# Nanobody mutations against a bacterial response regulatory domain

The target was a bacterial response regulatory domain-containing protein, possibly one domain of it.

Target sequence: MYRILIVDDNFENRQLLAEILREIAECDFAANGLEAVNAYNLSIKKNPYNLILLDIEMPGINGLEILKKIRESEKTAGIRLGEGVPIIIVTAYEKRFLEAFNYGCDDYVLKPIDPDILVKKIEQKMRI

Starting nanobody, numbered sequentially like the target: EVQLVESGGGLVQAGGSLRLSCVASGITLISSPMAWYRQPPGNERDWVATIAKDLTYYADSVKGRFTVSRDNAKNTLYLQMNSLEPEDTATYYCWDIGNRIWGQGTLVTVSS

In silico complex, binder last:
């Protein structure tokens, strides 16, 4: 089974995503940037996440800064551009993710979540 | 097997224009977010532009001078580069964000 980190401050959203993925992944959760970066940093030493789902529409939380910090940690650890943990952005607005590609996300999923689209995109990343 | 092949690079004088092409095989470009990066001599790869569906986004250093586009019938990504400056000298790479595939690059040299 894959290990996936779900970053979303909304409990119901985290539950929805975990339910969609229950047959393919063990999910860990982070409700904010500090939790997300800590979970990521702990994971790279022992049991890395296969993918991160990051909701960039968390009120009072800069989701793009979380993405930037994860990618900076990878660069410091010697991981080349494009070889880091796959990160899929979750967003309600298609235009919001364009800047996220500049910070190093790999794809996006629009709300409301279509389970078949989400699973297909995750499996595409895992073939790498 | 997914492959990306860039072409159209070369030597051009400052103020000139070039059009780079990136032909994809093994994927359909319409469904994949794509980007252009460049690697100046002795430096890291820097982001240039991204296209996802019909939406585009550019690095500040190229905004207004470069245009990214795609031709879905030819499965080809383009970068139109106008008003070139010596600082634009680099190897240019197309990047399939969705599939994590780099092209091999095409060299652009801008002489002053």
């Amino acid at each position: 089974m894959y290990r996936i980190l779900i970053v979303d401050d909304n409990f119901e959203n985290r539950q929805l995503l975990a339910e969609i993925l229950r047959e393919i992944a063990e999910c860990d959760f982070a409700a904010n940037g500090l939790e997300a970066v800590n979970a990521y940093n702990l994971s790279i030493k022992k049991n890395p996440y296969n993918l991160i789902l990051l909701d960039i529409e968390m009120p009072g939380i800069n989701g793009l800064e979380i993405l930037k910090k994860i990618r900076e940690s990878e660069k410091t650890a010697g991981i080349r551009l494009g070889e880091g943990v796959p990160i899929i952005i979750v967003t309600a607005y298609e235009k919001r993710f364009l800047e996220a590609f500049n910070y190093g996300c790999d794809d996006y999923v629009l709300k409301p979540i279509d389970p078949d689209i989400l699973v297909k995109k995750i499996e595409q990343k895992m073939r790498i | 097997e997914v492959q990306l092949v860039e072409s159209g690079g070369g030597l051009v004088q400052a103020g000139g224009s070039l059009r780079l092409s990136c032909v994809a095989s093994g994927i359909t470009l319409i469904s994949s977010p794509m980007a252009w990066y460049r690697q100046p001599p002795g430096n890291e790869r820097d982001w240039v532009a991204t296209i996802a569906k019909d939406l585009t986004y550019y690095a500040d250093s190229v905004k207004g001078r470069f245009t990214v586009s795609r031709d879905n019938a030819k499965n080809t990504l383009y970068l139109q580069m106008n008003s070139l400056e010596p600082e634009d000298t680099a190897t240019y790479y197309c990047w399939d964000i969705g599939n994590r595939i780099w092209g091999q690059g095409t060299l652009v040299t801008v002489s002053s």

All structures and binding effects here were computed, so they are plausible estimates and not measurements.

## Trial 1: L55Q/T56F

The CDR2 pair L55Q/T56F was disfavored by the calculation. Binder Leu55 had rested against target Glu94 and Leu98, while Thr56 only grazed Leu98. The variant could not be placed reliably, and neither mutation could be blamed individually.

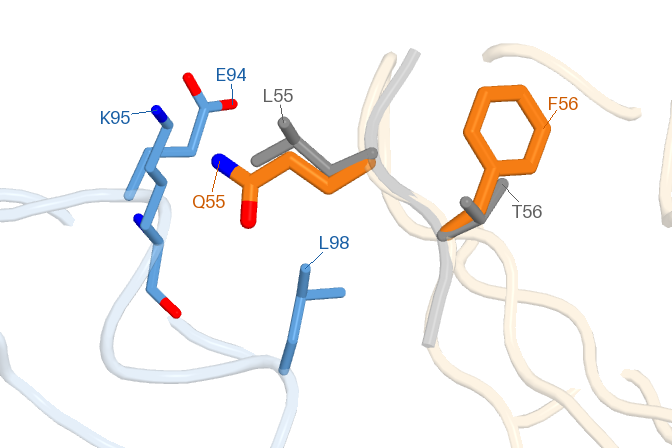
L55Q/T56F laid onto the earlier pose near target Glu94, Lys95 and Leu98, with old side chains gray, new ones orange and target residues blue. Dashes in these pictures mark polar contacts in a single prediction; a bond that most other predictions lack is treated as absent in the text.

## Trial 2: I97V/R100K

With I97V/R100K in CDR3, predicted affinity fell sharply. Binder Ile97 had contacted target Phe101 and Asp106. Binder Arg100, although near the like charge of target Arg71, had formed a salt bridge with Asp106, touched Pro86 and hydrogen-bonded to the backbone of Gly82 and Gly84. Both side chains were shortened, and no dependable pose remained.

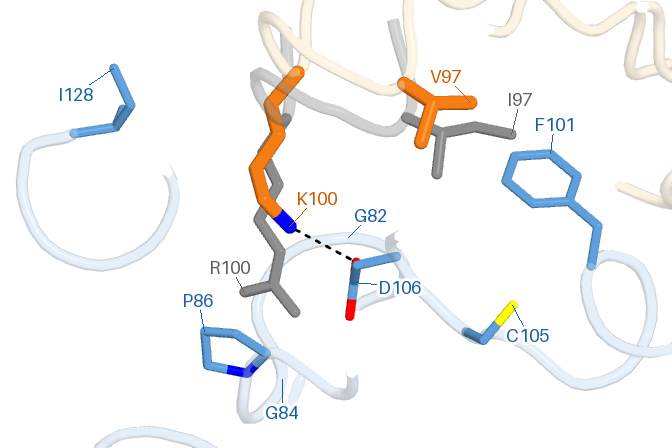
I97V/R100K near target Gly82, Gly84, Phe101 and Asp106.

## Trial 3: R100K

R100K alone was strongly disfavored by the calculation. It left the binding mode uncertain and was sufficient to explain the preceding loss. Lysine kept the charge, but probably could not replace the flat guanidinium group, which can engage a carboxylate and several backbone carbonyls at once.

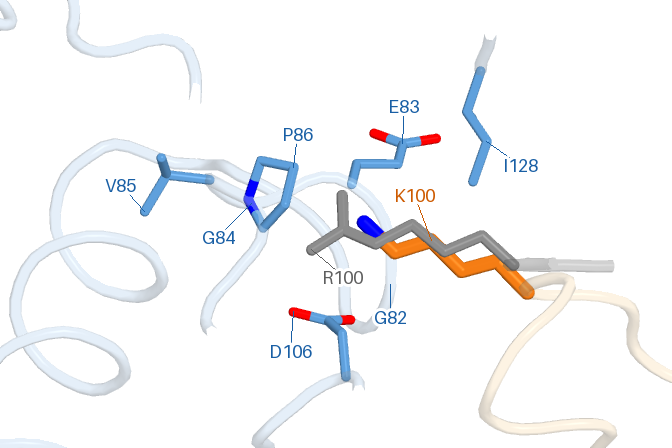
R100K beside target Gly82, Gly84 and Asp106.

## Trial 4: P33L

Predicted affinity was much lower with P33L. Binder Pro33, in CDR1, had lain against target Phe101, and the leucine variant found no convincing placement. Proline's compact ring may have fitted that aromatic surface better, or helped hold the loop's shape.

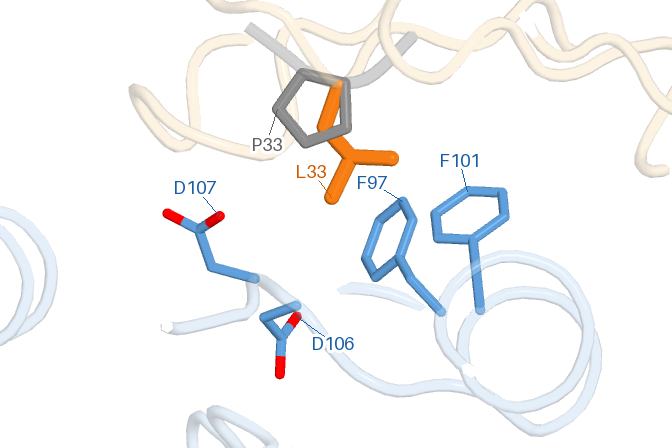
P33L near target Phe97 and Phe101.

## Trial 5: Y57F/R100L

Y57F/R100L underperformed badly in silico. Binder Tyr57, in CDR2, had contacted target Leu98 and Glu99, and the variant's pose was unresolved. Leucine could supply neither the salt bridge nor the side-chain hydrogen bonds of binder Arg100, making it the likelier cause, although Y57F was not isolated.

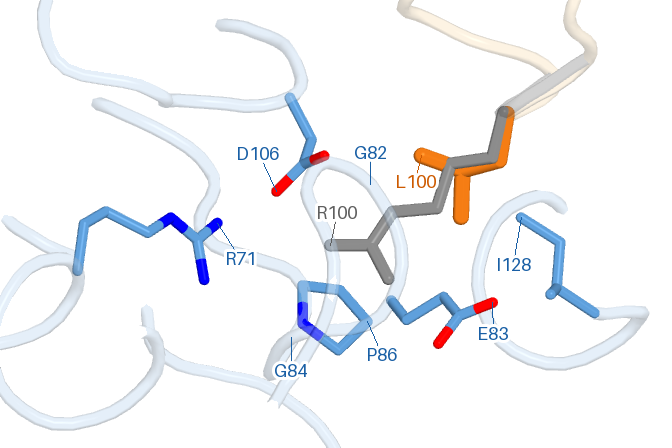
R100L laid onto the earlier pose near target Gly82, Gly84 and Asp106.

## Trial 6: P33I

P33I was predicted to be deleterious, though less so than P33L. The proline contact with target Phe101 again gave way to an uncertain pose, suggesting that hydrophobicity alone did not satisfy this site.

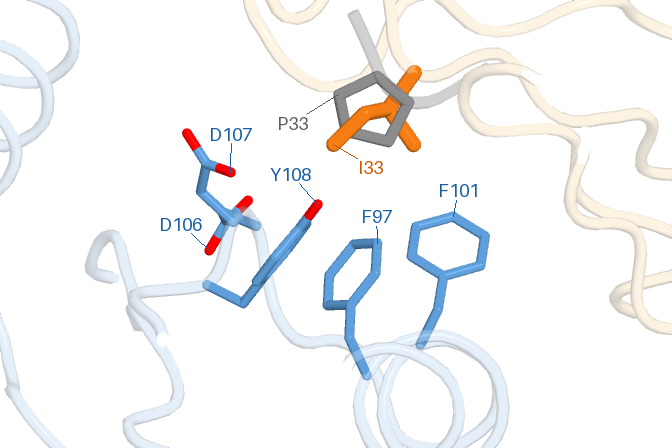
P33I near target Phe97, Phe101 and Asp106.

## Trial 7: L55E

Predicted affinity fell steeply with L55E, and the complex could not be modelled with confidence. A carboxylate replaced the binder leucine that had touched target Glu94 and Leu98, plausibly trading nonpolar contact for charge repulsion.

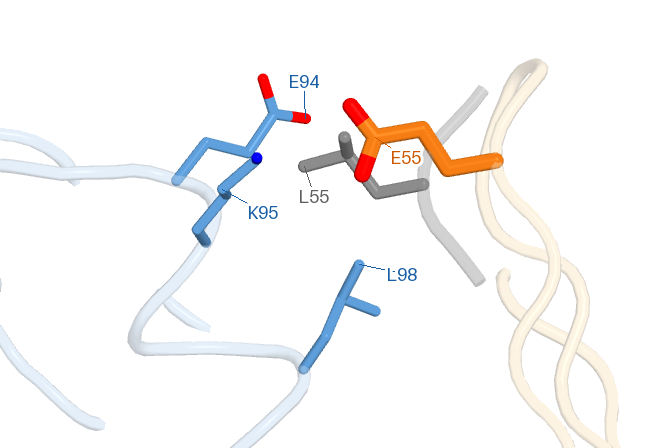
L55E near target Glu94, Lys95 and Leu98.

## Trial 8: Y57I

Y57I was predicted to be neutral and was not retained. Isoleucine kept the contact with target Leu98 but lost Glu99, while binder Leu55 gained contact with target Phe97. The aromatic ring therefore appeared dispensable.

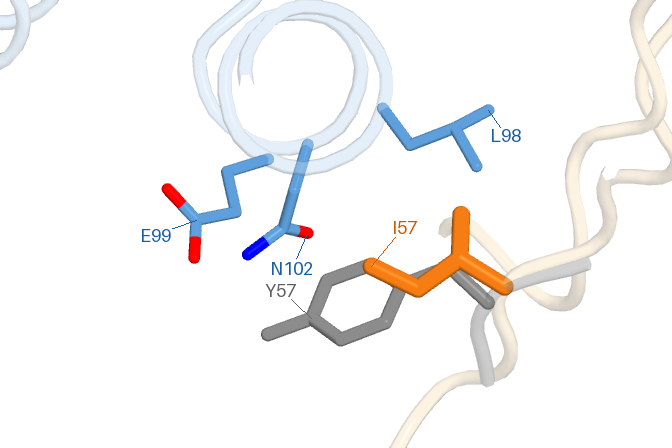
Y57I near target Leu98, Glu99 and Asn102.

## Trial 9: A52F/G98I

A52F/G98I outperformed the starting design in silico and became the running best. In CDR2, binder Ala52 had only brushed target Phe97, Leu98 and Phe101, whereas Phe52 settled against Glu94, Phe97, Leu98 and Tyr108. In CDR3, binder Ile98 kept glycine's backbone hydrogen bond to target Lys125 and added contact with Asp107.

Elsewhere, binder Thr50 reached target Leu98, and binder Leu55 lost Glu94. Both larger side chains probably covered underused surface, but their contributions were not separated.

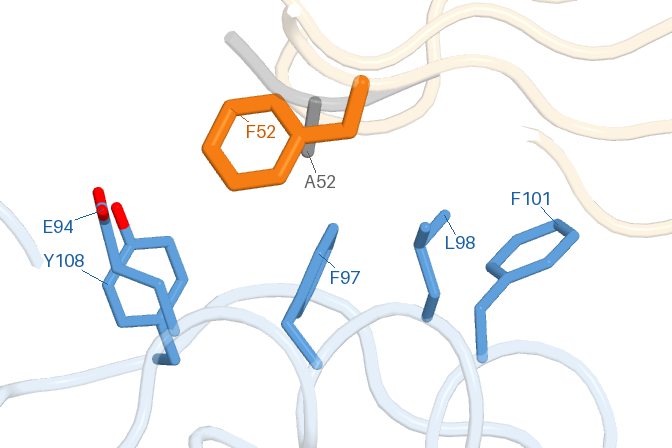
A52F among target Glu94, Phe97, Leu98, Phe101 and Tyr108.

## Trial 10: S31N/T56I

S31N/T56I left predicted affinity about unchanged and was not kept. Binder position 31, in CDR1, made no persistent target contact with either side chain, and position 56 still only skimmed target Leu98. Both apparently lay too far out to matter much.

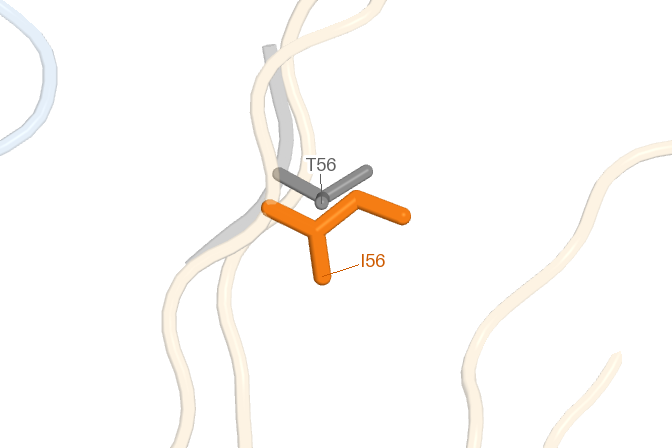
T56I, with no target residue close enough to be drawn.

## Trial 11: L55G

L55G was heavily disfavored by the calculation, with no reliable pose. In the running best, binder Leu55 touched target Lys95 and Leu98. Glycine removed that side chain and may have loosened CDR2. Together with the glutamine and glutamate variants, this suggested a need for nonpolar bulk.

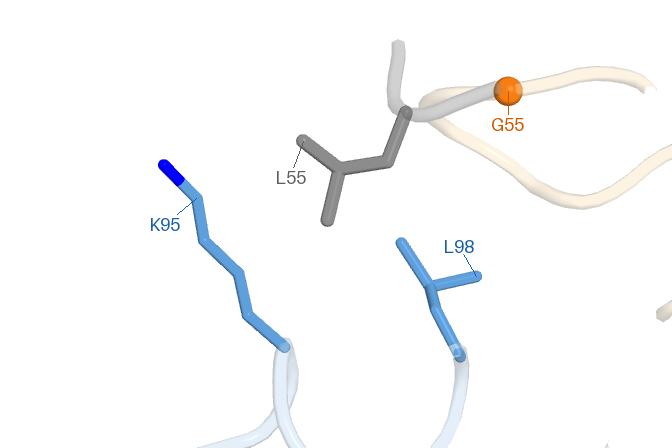
L55G near target Lys95 and Leu98.

## Trial 12: A35K/I97D

Predicted affinity dropped greatly with A35K/I97D, and the binder's placement became uncertain. Binder Ala35, in CDR1, and Ile97 had both touched target Phe101, with Ile97 also meeting Asp106. Burying charges against an aromatic ring, or placing one aspartate beside another, could each have been costly.

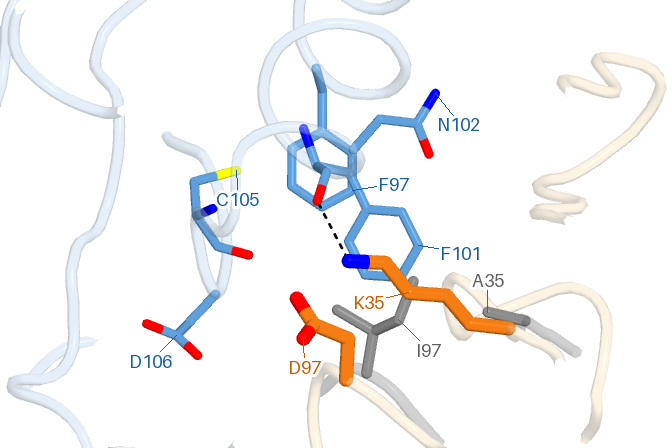
A35K/I97D near target Phe101, Asn102 and Asp106.

## Trial 13: A35L

A35L was predicted to be strongly deleterious. Binder Ala35 had touched target Phe101, but leucine made no lasting target contact. Since this replacement was uncharged, the position probably lacked room for a larger side chain.

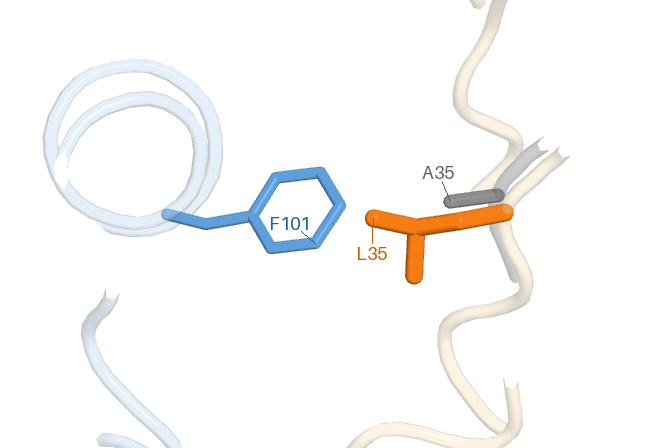
A35L near target Phe101.

## Trial 14: T50K/I98L

T50K/I98L greatly underperformed the running best in silico. Binder Thr50, in CDR2, had contacted target Leu98, while binder Ile98 had touched target Asp107 and bonded through its backbone to Lys125. No trustworthy pose emerged. A long, charged lysine may have suited the hydrophobic patch poorly, but the altered branching at position 98 could also have contributed.

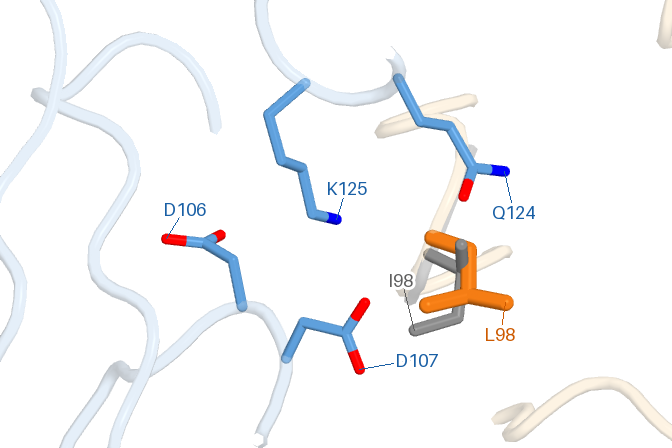
I98L near target Asp106, Asp107, Gln124 and Lys125.

## Trial 15: R100K

Applied to the running best, R100K again made predicted affinity far lower and the pose uncertain. Binder Arg100 had still been linking target Asp106 to the backbone of Gly82 and Gly84. The added contacts of A52F/G98I apparently could not compensate for disturbing this network.

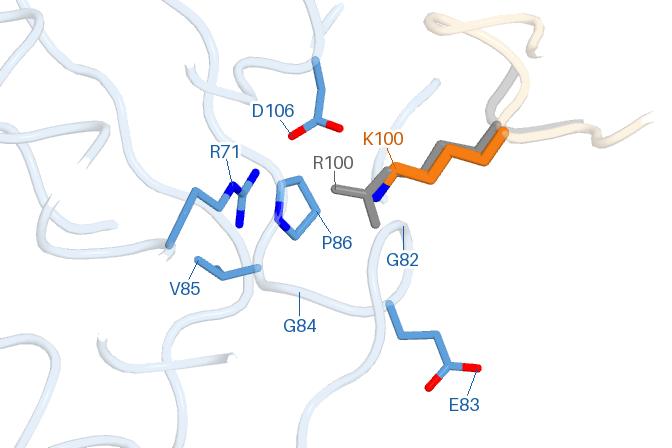
R100K near target Arg71, Gly82, Gly84 and Asp106.

## Trial 16: Y57D

Predicted affinity rose with Y57D, which joined A52F/G98I in the running best. By this stage, binder Tyr57 made only glancing contact with target Leu98 and Asn102. Aspartate sat against Leu98 and hydrogen-bonded to Asn102, while binder Phe52 gained contact with target Phe101. A short hydrogen-bond acceptor seemed to suit the neighboring amide, offering something that isoleucine could not.

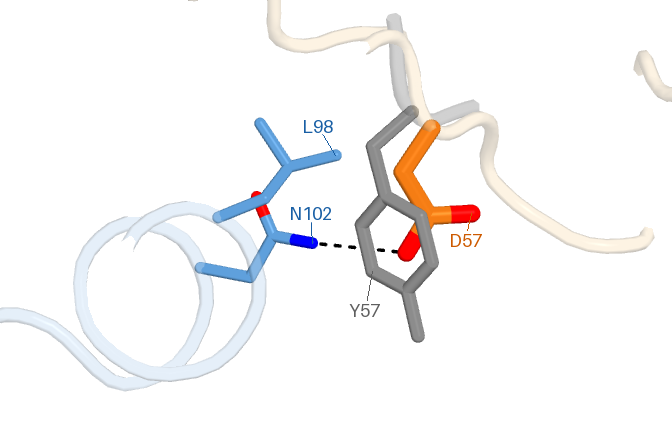
Y57D beside target Leu98 and Asn102.

## Trial 17: P33W

P33W was strongly disfavored by the calculation and yielded no credible pose. Tryptophan offered an aromatic partner for target Phe101, yet fared poorly, like leucine and isoleucine. These results pointed to limited space, a need for the rigid backbone of binder Pro33, or both.

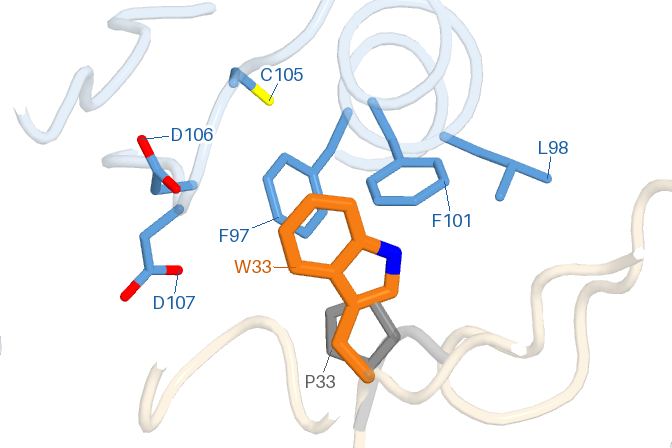
P33W near target Phe97, Leu98 and Phe101.

## Trial 18: N99R/R100N

Swapping neighboring CDR3 residues through N99R/R100N lowered predicted affinity greatly. Binder Asn99 had hydrogen-bonded to target Gln124, whereas Arg99 found no stable partner. Binder Asn100 kept the contact and backbone hydrogen bond with target Gly82, but lost the bonds to Gly84 and Val85 and the salt bridge with Asp106.

New contacts from binder Trp95 to target Leu81 and binder Ile98 to target Phe101 did not compensate. Net charge was unchanged, so side-chain placement probably mattered more.

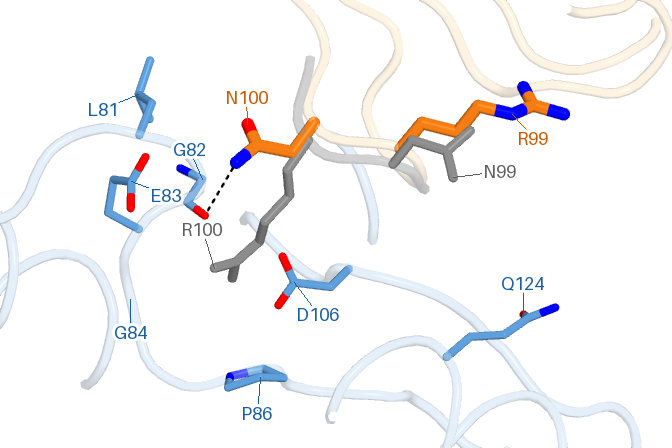
N99R/R100N near target Gly82, Gly84, Asp106 and Gln124.

## Trial 19: I30E

I30E had little effect on predicted affinity and was not adopted. Neither side chain at this CDR1 position made sustained target contact. The hydrogen bond from binder Asn99 to target Gln124 disappeared, a change the local contacts did not explain.

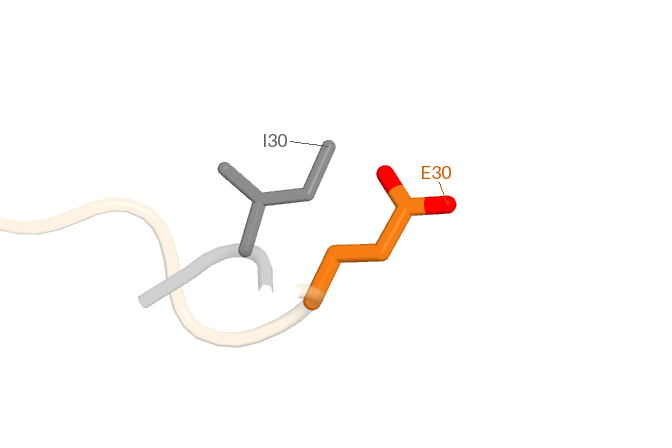
I30E, with no target residue near enough to be shown.

## The final design

The best design carried A52F/Y57D/G98I. Its predicted affinity was far higher than that of the starting nanobody, and its interface was modelled with moderate confidence.

Final sequence: EVQLVESGGGLVQAGGSLRLSCVASGITLISSPMAWYRQPPGNERDWVATIFKDLTDYADSVKGRFTVSRDNAKNTLYLQMNSLEPEDTATYYCWDIINRIWGQGTLVTVSS

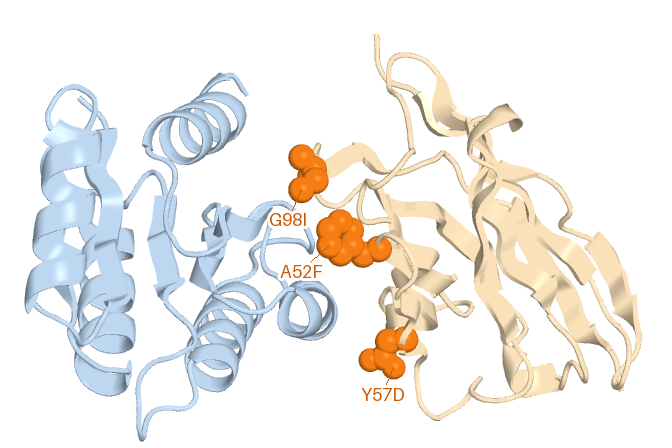
The final complex, with the target pale blue, the binder pale orange and the mutated side chains as orange spheres.

## What the predictions favored

On the hydrophobic surface around target Phe97, Leu98, Phe101 and Tyr108, the predictions favored close-fitting, mostly nonpolar residues: binder Pro33, a small Ala35, Ile97 and an aromatic Phe52. Phe52 arrived together with Ile98, which met target Asp107 and kept the backbone bond to Lys125. Leucine was also preferred at binder position 55, although it was not among the final model's contacts.

At the target's Gly82–Val85 loop and Asp106, the predictions favored arginine at binder position 100, and even lysine was a poor substitute. Target Asn102 suited short polar partners, binder Asp57 and Thr50.

The final model also paired binder Asn99 with target Gln124, binder Lys53 with target Glu94, and binder Glu44 with target Lys75. Binder Trp47 met target Asn102, while binder Tyr37, Trp95 and Trp102 covered target Leu81 and Gly82. None of these was tested alone.

Changes at binder positions 30, 31 and 56 offered no predicted gain. The calculations argued against enlarging positions 33 or 35, replacing Leu55 with a polar residue or glycine, and replacing Arg100. Less directly, they also disfavored charges at positions 35, 50 and 97, against the target's hydrophobic surface.